# Side-chain substitutions in a minibinder against CheD

The site considered here on CheD, a probable bacterial chemoreceptor glutamine deamidase, posed a problem of mixed chemistry. Much of it consisted of loops in which hydrophobic side chains lay beside charged residues and backbone polar groups. A binder had to cover the nonpolar surface without stranding polar groups that would otherwise bond to water.

Target sequence: MKKIFVKIGEMKYGETPDILVTMGLGSCVGVAIYDVRKKRGALLHFLLPENTRDDDNPFKYGNPGIRETLKFLVNRGSIKSDLEAKIVGGSVMFAQLLKNPDSAIGKRNIEIARKILEQEGVSITGEDVGGDYGRSMEFNLESGEVRVTSYKAGEKVI

Starting sequence of the 66-residue binder: QIKKITKKELKEKAREYAKEFLQEDELLPGLLNLIENGDYEKVVEELGNFESQKYGEFIEFEIINQ

This is the structural model for those sequences.
Amino acid sequence: MKKIFVKIGEMKYGETPDILVTMGLGSCVGVAIYDVRKKRGALLHFLLPENTRDDDNPFKYGNPGIRETLKFLVNRGSIKSDLEAKIVGGSVMFAQLLKNPDSAIGKRNIEIARKILEQEGVSITGEDVGGDYGRSMEFNLESGEVRVTSYKAGEKVI
Amino acid sequence: QIKKITKKELKEKAREYAKEFLQEDELLPGLLNLIENGDYEKVVEELGNFESQKYGEFIEFEIINQ
């Protein structure tokens, strides 16, 4: 078993029995993609919904980061219908500082994750999103389970 | 890991955070105001989260007086 840490703006690949870990999910969103047949997958930690600045790093963005993550797995032999997703994060940490709460980056990150995964035909089988607190996630490639922890909400398995 | 941080250093972390999230116009003035007024709780939490994300390890900030 190997714990692989996924930093902000990164995507990391894992196989059973690896554990992919990402921490400090505030406005950022963690996307766990699991191949239920091959027992492998990837964890993406993105921070912004769209790449509007022609940034060379796709994984900073829900679009195209999620698409590139799916492409990576398909290029390694995964079949898209075997993939399922779980998403975590997208908190609004400073709601009181925003003129329009709908402009919150966290909310927009949740929305783009749902939109892209639906467009790609990948089912979301677990979510722990929103709120006003930070989360960490551990993605177990042996089971496909995502363990979410936070100071406020404790521990939850999705 | 607990990292001690001054008010000045916390403001610098807030600037880095706002720049990374493209929120310098909308969010940064409010963040600096919270720090200036000693309203640290949410700022310390989120900036510690951001630091942890950057380094892939558990990091918490503890504010200290300079």

All structures were modelled, and every statement about binding was a prediction drawn from scoring the modelled interface, with nothing measured.

In the starting design, binder helix 1 lay against target C28, L47 and F94, and helix 2 covered target F94, L97 and L98. Helix 3 ran from target M93 toward G24 and I8. Each variant was made from, and compared with, the best design at that point, called the baseline. Substituted positions always belong to the binder.

## 1. Position 58

Substitution of F to K at position 58 left predicted affinity essentially unchanged. Both side chains only grazed target M23 from a binder loop, so the aromatic ring had apparently contributed little. The starting design remained the baseline.

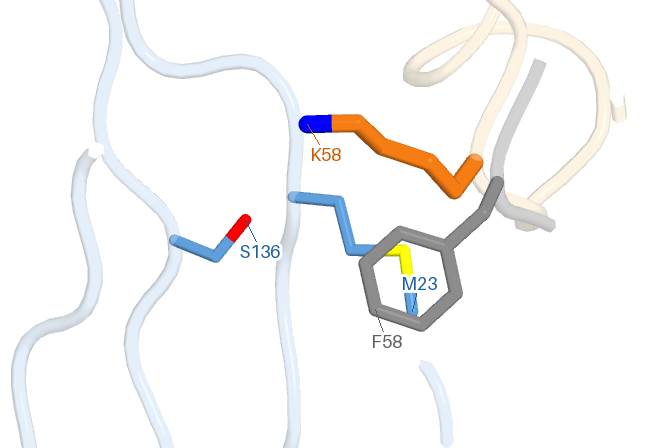
F to K at position 58 is shown with target M23 and S136, with the old side chain in gray, the new one in orange and target residues in blue. Throughout, dashed lines are the polar contacts of just the one model drawn; the text counts only contacts that most of the models share.

## 2. Position 42

The variant with K to A at position 42 was inferior by the score. From helix 3, the lysine had packed against target F94 and formed a salt bridge and a backbone hydrogen bond with target D132. Alanine preserved only the F94 contact. Removing a long, positive side chain from beside an acidic residue probably explained the loss, and lysine was kept.

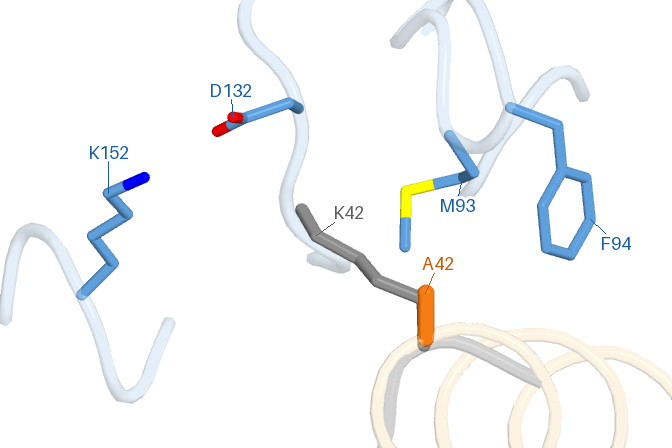
K to A at position 42 is shown with target M93, F94, D132 and K152.

## 3. Positions 22 and 45

Combining L to E at position 22 with E to R at position 45 gave higher predicted affinity. In the loop after helix 1, glutamate maintained the leucine's contact with target L48 and added a salt bridge to target R53. On helix 3, arginine exchanged contacts with target M93 and the G134 backbone for packing and a hydrogen bond with target Y151.

Binder E26 also gained a hydrogen bond to the target K99 backbone, while binder K42 lost its bonds to target D132. The new polar pairings plausibly outweighed the losses, although neither substitution was tested alone. Both entered the baseline.

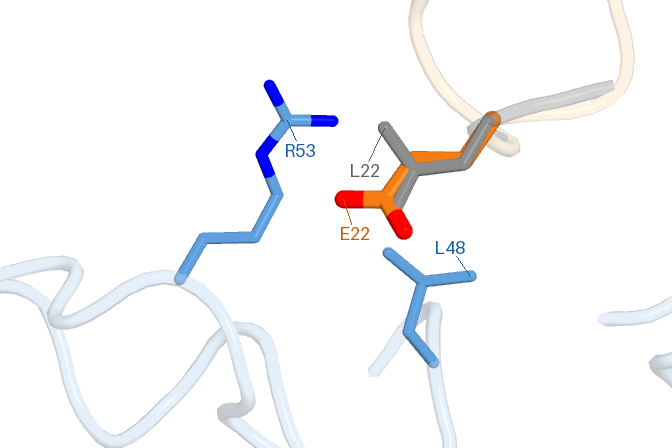
L to E at position 22 is shown with target L48 and R53.

## 4. Positions 23 and 53

Together, Q to I at position 23 and Q to E at position 53 were predicted to be harmless, with no clear gain. Isoleucine in helix 2 rested against target I105, as glutamine had. Glutamate in helix 3 preserved the hydrogen bonds to target H45 and the I8 backbone, and additionally touched target C28. The interactions were largely conserved, and the baseline stood.

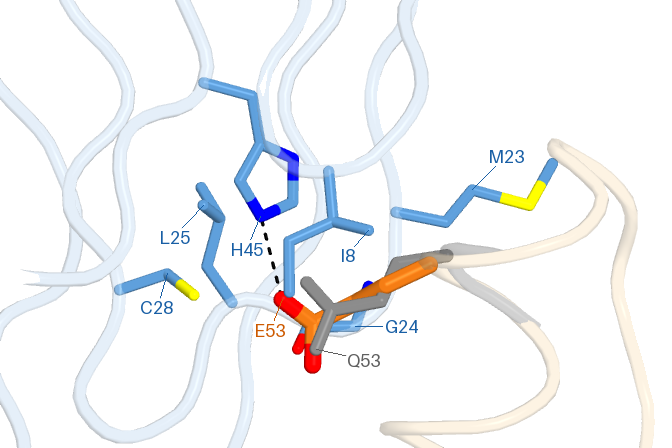
Q to E at position 53 is shown with target I8, G24, C28 and H45.

## 5. Positions 26 and 45

Predicted affinity was lower with E to L at position 26 and R to F at position 45. The glutamate on helix 2 had contacted target L98 and K99 and accepted a hydrogen bond from the K99 backbone, whereas leucine merely brushed target L97. Phenylalanine spread across target M93, Y133, G134 and Y151 but could not reproduce the arginine's hydrogen bond. The added nonpolar contact seemingly failed to repay the lost polar bonds, and the pair was discarded.

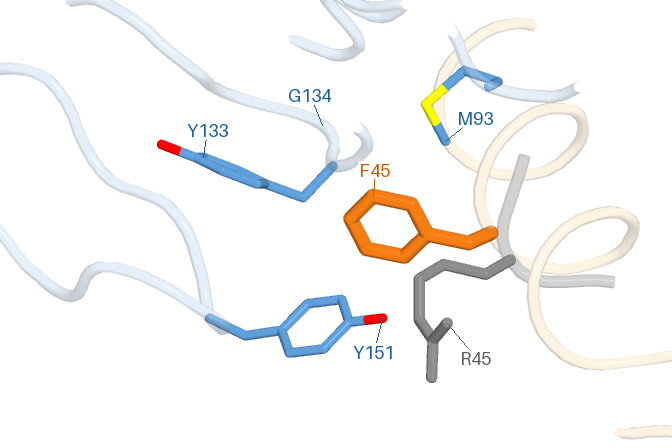
R to F at position 45 is shown with target M93, Y133, G134 and Y151.

## 6. Positions 17 and 43

The substitutions Y to V at position 17 and V to G at position 43 were jointly predicted to be harmful. The original residues, on helices 1 and 3, had both packed against target F94, and neither smaller replacement held a steady target contact. The binder shifted its pose, and binder E26 lost its hydrogen bond to target K99. Uncovering F94 was a likely cause, and glycine may also have weakened the helix. Neither substitution was kept.

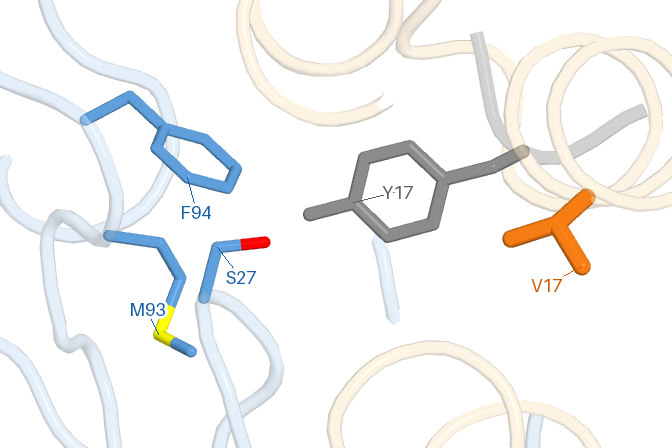
Y to V at position 17 is shown with target S27, M93 and F94.

## 7. Position 30

Substituting G to I at position 30 made the design inferior by the score. Isoleucine on helix 2 packed against target L97 and L98, where glycine had scarcely reached L97. However, despite some gains elsewhere, binder L27 lost target L97, binder Y17 lost target F94 and binder F21 lost target S27. The branched side chain appeared to displace existing packing, so glycine stayed.

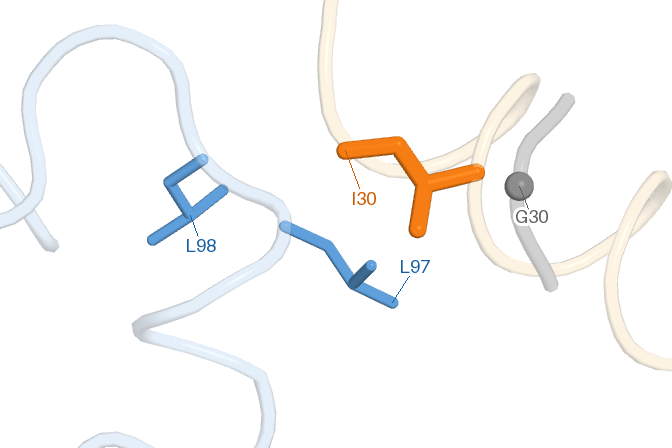
G to I at position 30 is shown with target L97 and L98.

## 8. Positions 21 and 50

With F to N at position 21 and F to M at position 50, predicted affinity was much lower. The helix 1 phenylalanine had lain against target S27, C28 and L47, while asparagine offered only a hydrogen bond to S27. On helix 3, methionine failed to maintain the other ring's contact with target I8. Loss of buried hydrophobic surface probably drove the decline, though the share of each ring was unresolved. Both phenylalanines were retained.

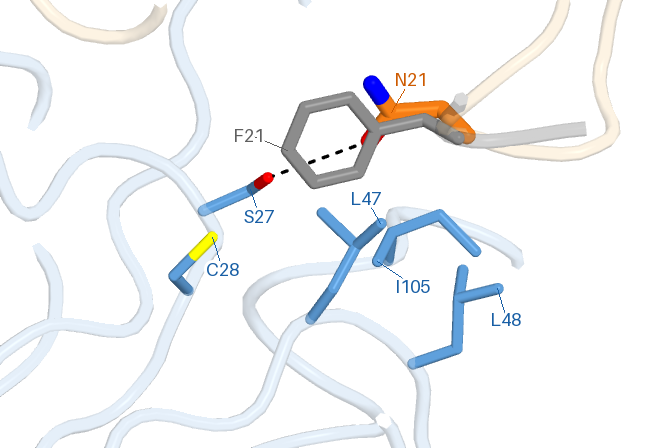
F to N at position 21 is shown with target S27, C28, L47, L48 and I105.

## 9. Positions 26 and 56

The variant carrying E to L at position 26 and G to I at position 56 was inferior by the score. Leucine again gave up the contacts with target L98 and K99. Isoleucine, in the loop after helix 3, packed against target F5 and K7, but the backbone hydrogen bond between binder Q53 and target I8 disappeared. Either lost hydrogen bond could have contributed, and the baseline was unchanged.

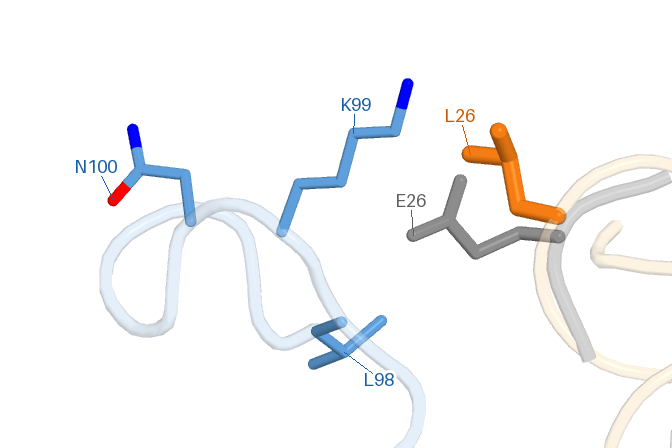
E to L at position 26 is shown with target L98, K99 and N100.

## 10. Positions 49 and 53

Pairing N to A at position 49 with Q to S at position 53 was predicted to be helpful. Both helix 3 residues stayed in contact with target G24. Serine lost the interactions with target H45 but preserved the packing and backbone hydrogen bond with target I8.

Elsewhere, binder E46 gained a hydrogen bond to the target S27 backbone, and binder L34 and K42 met target F94 as binder Y17 left it. Smaller side chains may have let the helix settle better against the target's glycine-rich loop. The pair was carried forward, with the individual contributions unknown.

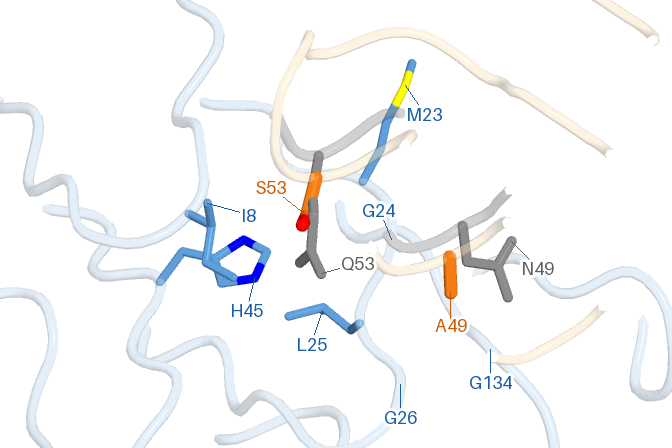
Q to S at position 53 and N to A at position 49 are shown with target I8, G24, G26 and H45.

## 11. Positions 20 and 53

Introducing E to M at position 20 and S to L at position 53 lowered predicted affinity. Methionine on helix 1 still touched target L47 but could not form the salt bridge to target K60. Leucine reached target F5, K7 and H45, while losing the G24 contact and the backbone hydrogen bond to I8. A bulky nonpolar group may have disturbed that backbone pairing, although the lost charge could also have mattered. The variant was set aside.

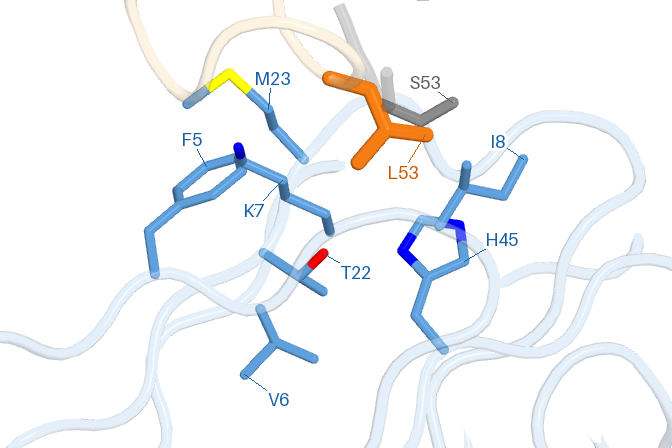
S to L at position 53 is shown with target F5, K7, I8 and H45.

## 12. Positions 42 and 52

The combination of K to L at position 42 and S to N at position 52 was predicted to be strongly harmful. Leucine packed against target F94, as lysine had, and asparagine on helix 3 only skimmed target F5, M23 and G24. Binder L34 and V43 lost F94, although binder Y17 regained it. These changes did not readily explain so large a decline, particularly as the lysine had no salt bridge in this baseline. Neither substitution was adopted.

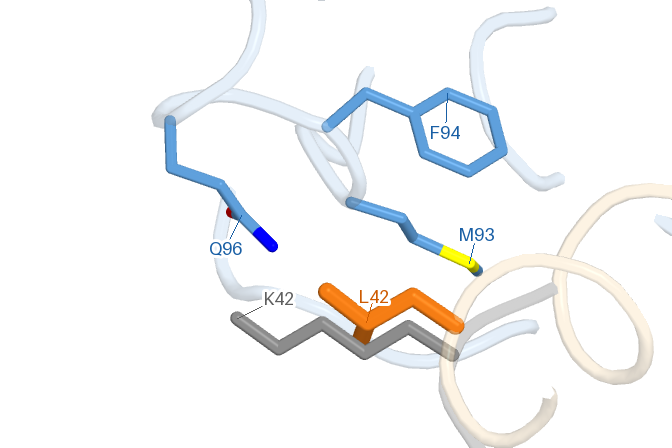
K to L at position 42 is shown with target M93, F94 and Q96.

## 13. Position 58

Substitution of F to K at position 58 gave a design superior by the score. Lysine now packed against target M23, presumably through its aliphatic stem, whereas phenylalanine had made only marginal contact. A few contacts were lost elsewhere, including that of binder F21 with target I105. The same substitution had been neutral in variant 1, so its benefit apparently depended on the intervening changes. It joined the baseline.

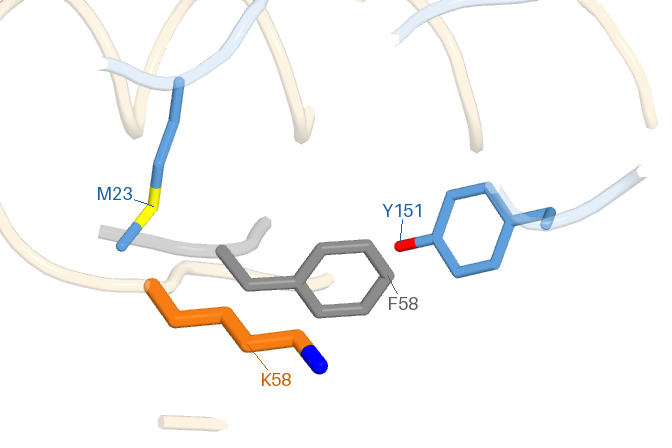
F to K at position 58 is shown with target M23 and Y151.

## 14. Positions 50 and 54

Predicted affinity fell with F to W at position 50 and K to Q at position 54. Tryptophan hardly touched target I8, against which phenylalanine had packed. Position 54, also on helix 3, stayed at the fringe of target K7 and I8. Binder F21 lost target S27, and binder L31 lost target L97. A poorer fit of the larger ring was a plausible cause, and the pair was dropped.

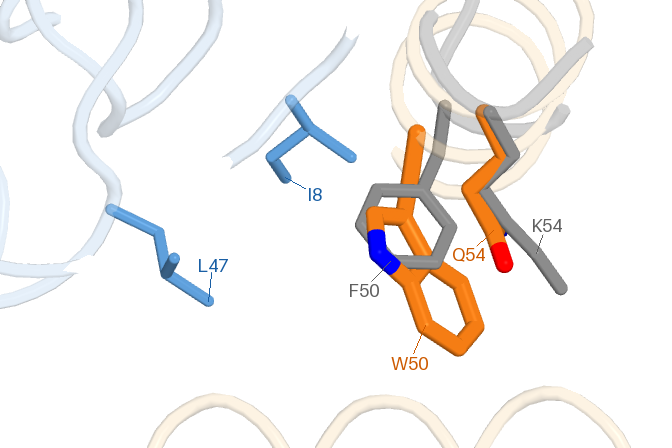
K to Q at position 54 and F to W at position 50 are shown with target I8 and L47.

## 15. Positions 52 and 56

The variant with S to Y at position 52 and G to W at position 56 was far inferior by the score. Tyrosine contacted target M23, as serine already had, while tryptophan extended over target F5, K7, V21 and M23. Contacts thus increased and did not account for the result. Crowding near M23, or loss of a loop conformation accessible to glycine, may have been responsible. The baseline was kept.

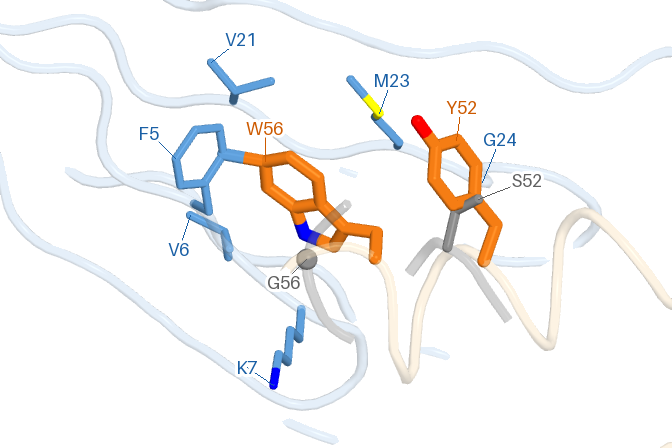
G to W at position 56 and S to Y at position 52 are shown with target F5, K7, V21 and M23.

## 16. Positions 20 and 60

Substituting E to Q at position 20 and E to K at position 60 made no appreciable difference to predicted affinity. In this baseline, binder E20 lay only loosely near target L47, L48 and K60, and glutamine did likewise. Binder position 60, on a strand, had no persistent target contact with either charge. Neither acid seemed important here, and the baseline remained.

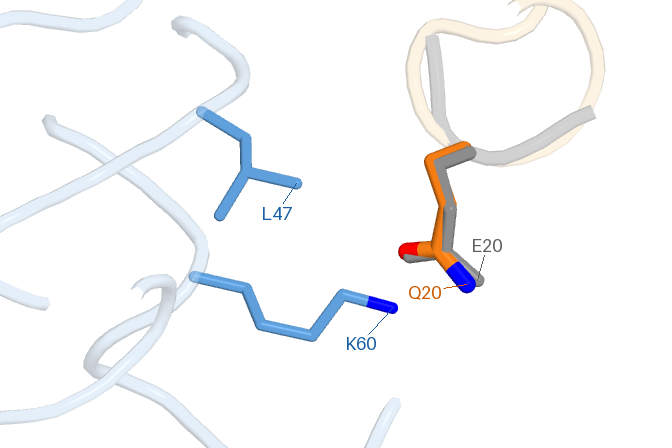
E to Q at position 20 is shown with target L47 and K60.

## 17. Positions 26 and 27

The pair E to D at position 26 and L to M at position 27 was predicted to be harmless. Aspartate preserved the hydrogen bond to the target K99 backbone, unlike the leucine tried earlier. Methionine still covered target F94 and L97 and also reached L98. Each replacement conserved the chemistry of its helix 2 position, but without a clear gain neither was carried forward.

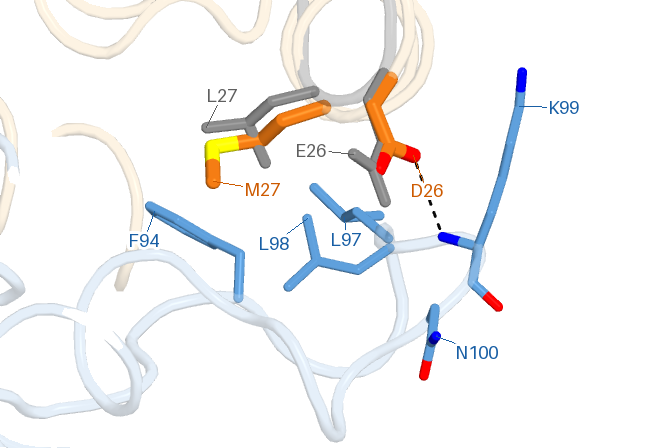
E to D at position 26 and L to M at position 27 are shown with target F94, L97, L98 and K99.

## 18. Positions 20 and 54

With E to N at position 20 and K to L at position 54, the design was about level with the baseline by the score. Asparagine remained peripheral to target L47 and L48. Leucine packed against target I8, and binder Q23 and E26 gained hydrogen bonds to target S103. These additions brought no evident advantage, and the baseline was retained.

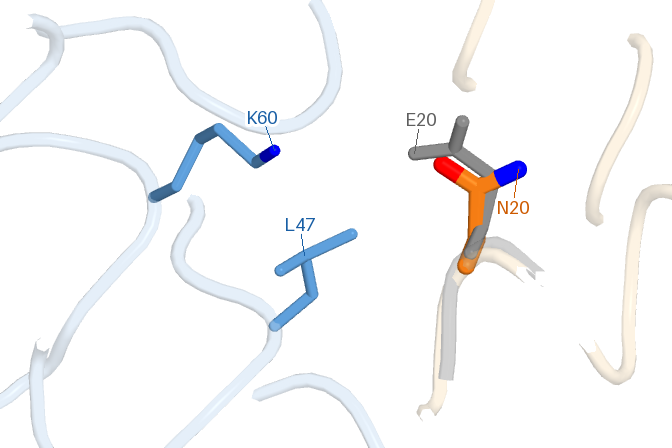
E to N at position 20 is shown with target L47 and K60.

## 19. Positions 46 and 58

Making E to D at position 46 together with K to R at position 58 was predicted to be harmful. Aspartate on helix 3 kept the contacts with target M93 and F94, but arginine largely withdrew from target M23. Binder V43 also lost target F94, while binder K42 gained it. Both charges were conserved, so side-chain length and shape probably mattered, though the responsible position was not isolated. The variant was not kept.

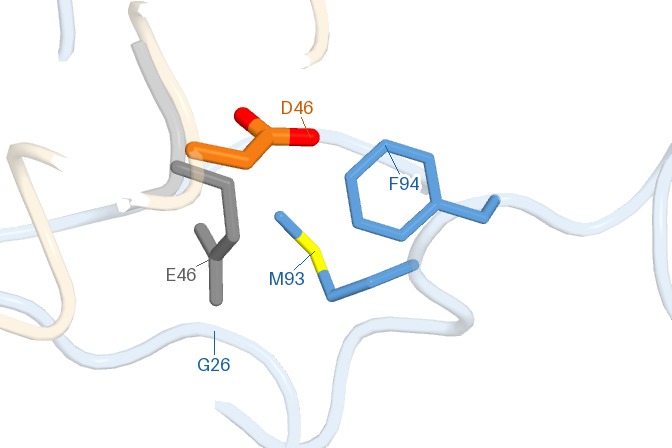
E to D at position 46 is shown with target G26, M93 and F94.

## The final design and the preferences of the site

Variant 13 was the best design overall, far superior to the start by the score, and its interface was predicted with confidence. It carried L to E at position 22, E to R at position 45, N to A at position 49, Q to S at position 53 and F to K at position 58.

Final sequence: QIKKITKKELKEKAREYAKEFEQEDELLPGLLNLIENGDYEKVVRELGAFESSKYGEKIEFEIINQ

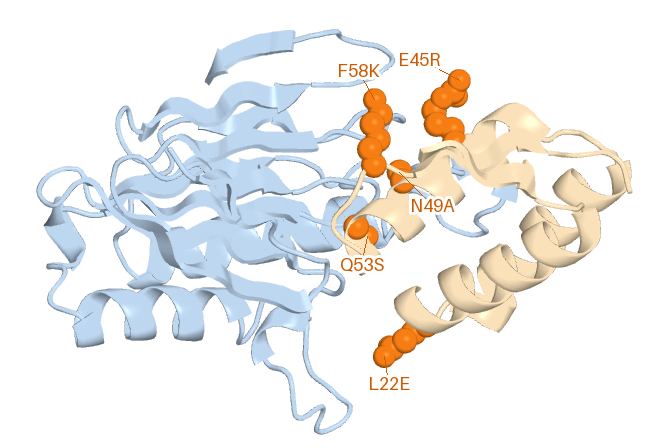
The final complex is shown with the target in pale blue, the binder in pale orange and the side chains that differ from the start as orange spheres.

The predictions favored a well-fitted hydrophobic centre. Binder Y17, L27, L31, V43 and E46 surrounded target F94, with the two leucines also covering target L97, and methionine was tolerated at position 27. Phenylalanine was preferred at position 21, against target C28 and L47, and at position 50, against target I8.

Around this centre, the favored designs placed glutamate at position 22 opposite target R53, an acidic residue at position 26 beside the target K99 backbone, and arginine at position 45 against target Y151. Lysine was preferred at position 42, near target F94 and D132, and at position 58, against target M23. Alanine at position 49 and serine at position 53 were favored as a pair, with the backbone hydrogen bond to target I8 intact. Positions 20, 23, 54 and 60 accepted some variation.

The predictions disfavored stripping cover from target F94, replacing the polar residues at positions 26, 42 and 45 with nonpolar ones, and adding bulk at G30, S52 or G56 of the binder. Most of these inferences rested on paired substitutions. Across the series, extra contact alone did not ensure higher predicted affinity, especially when it displaced existing packing or a backbone hydrogen bond.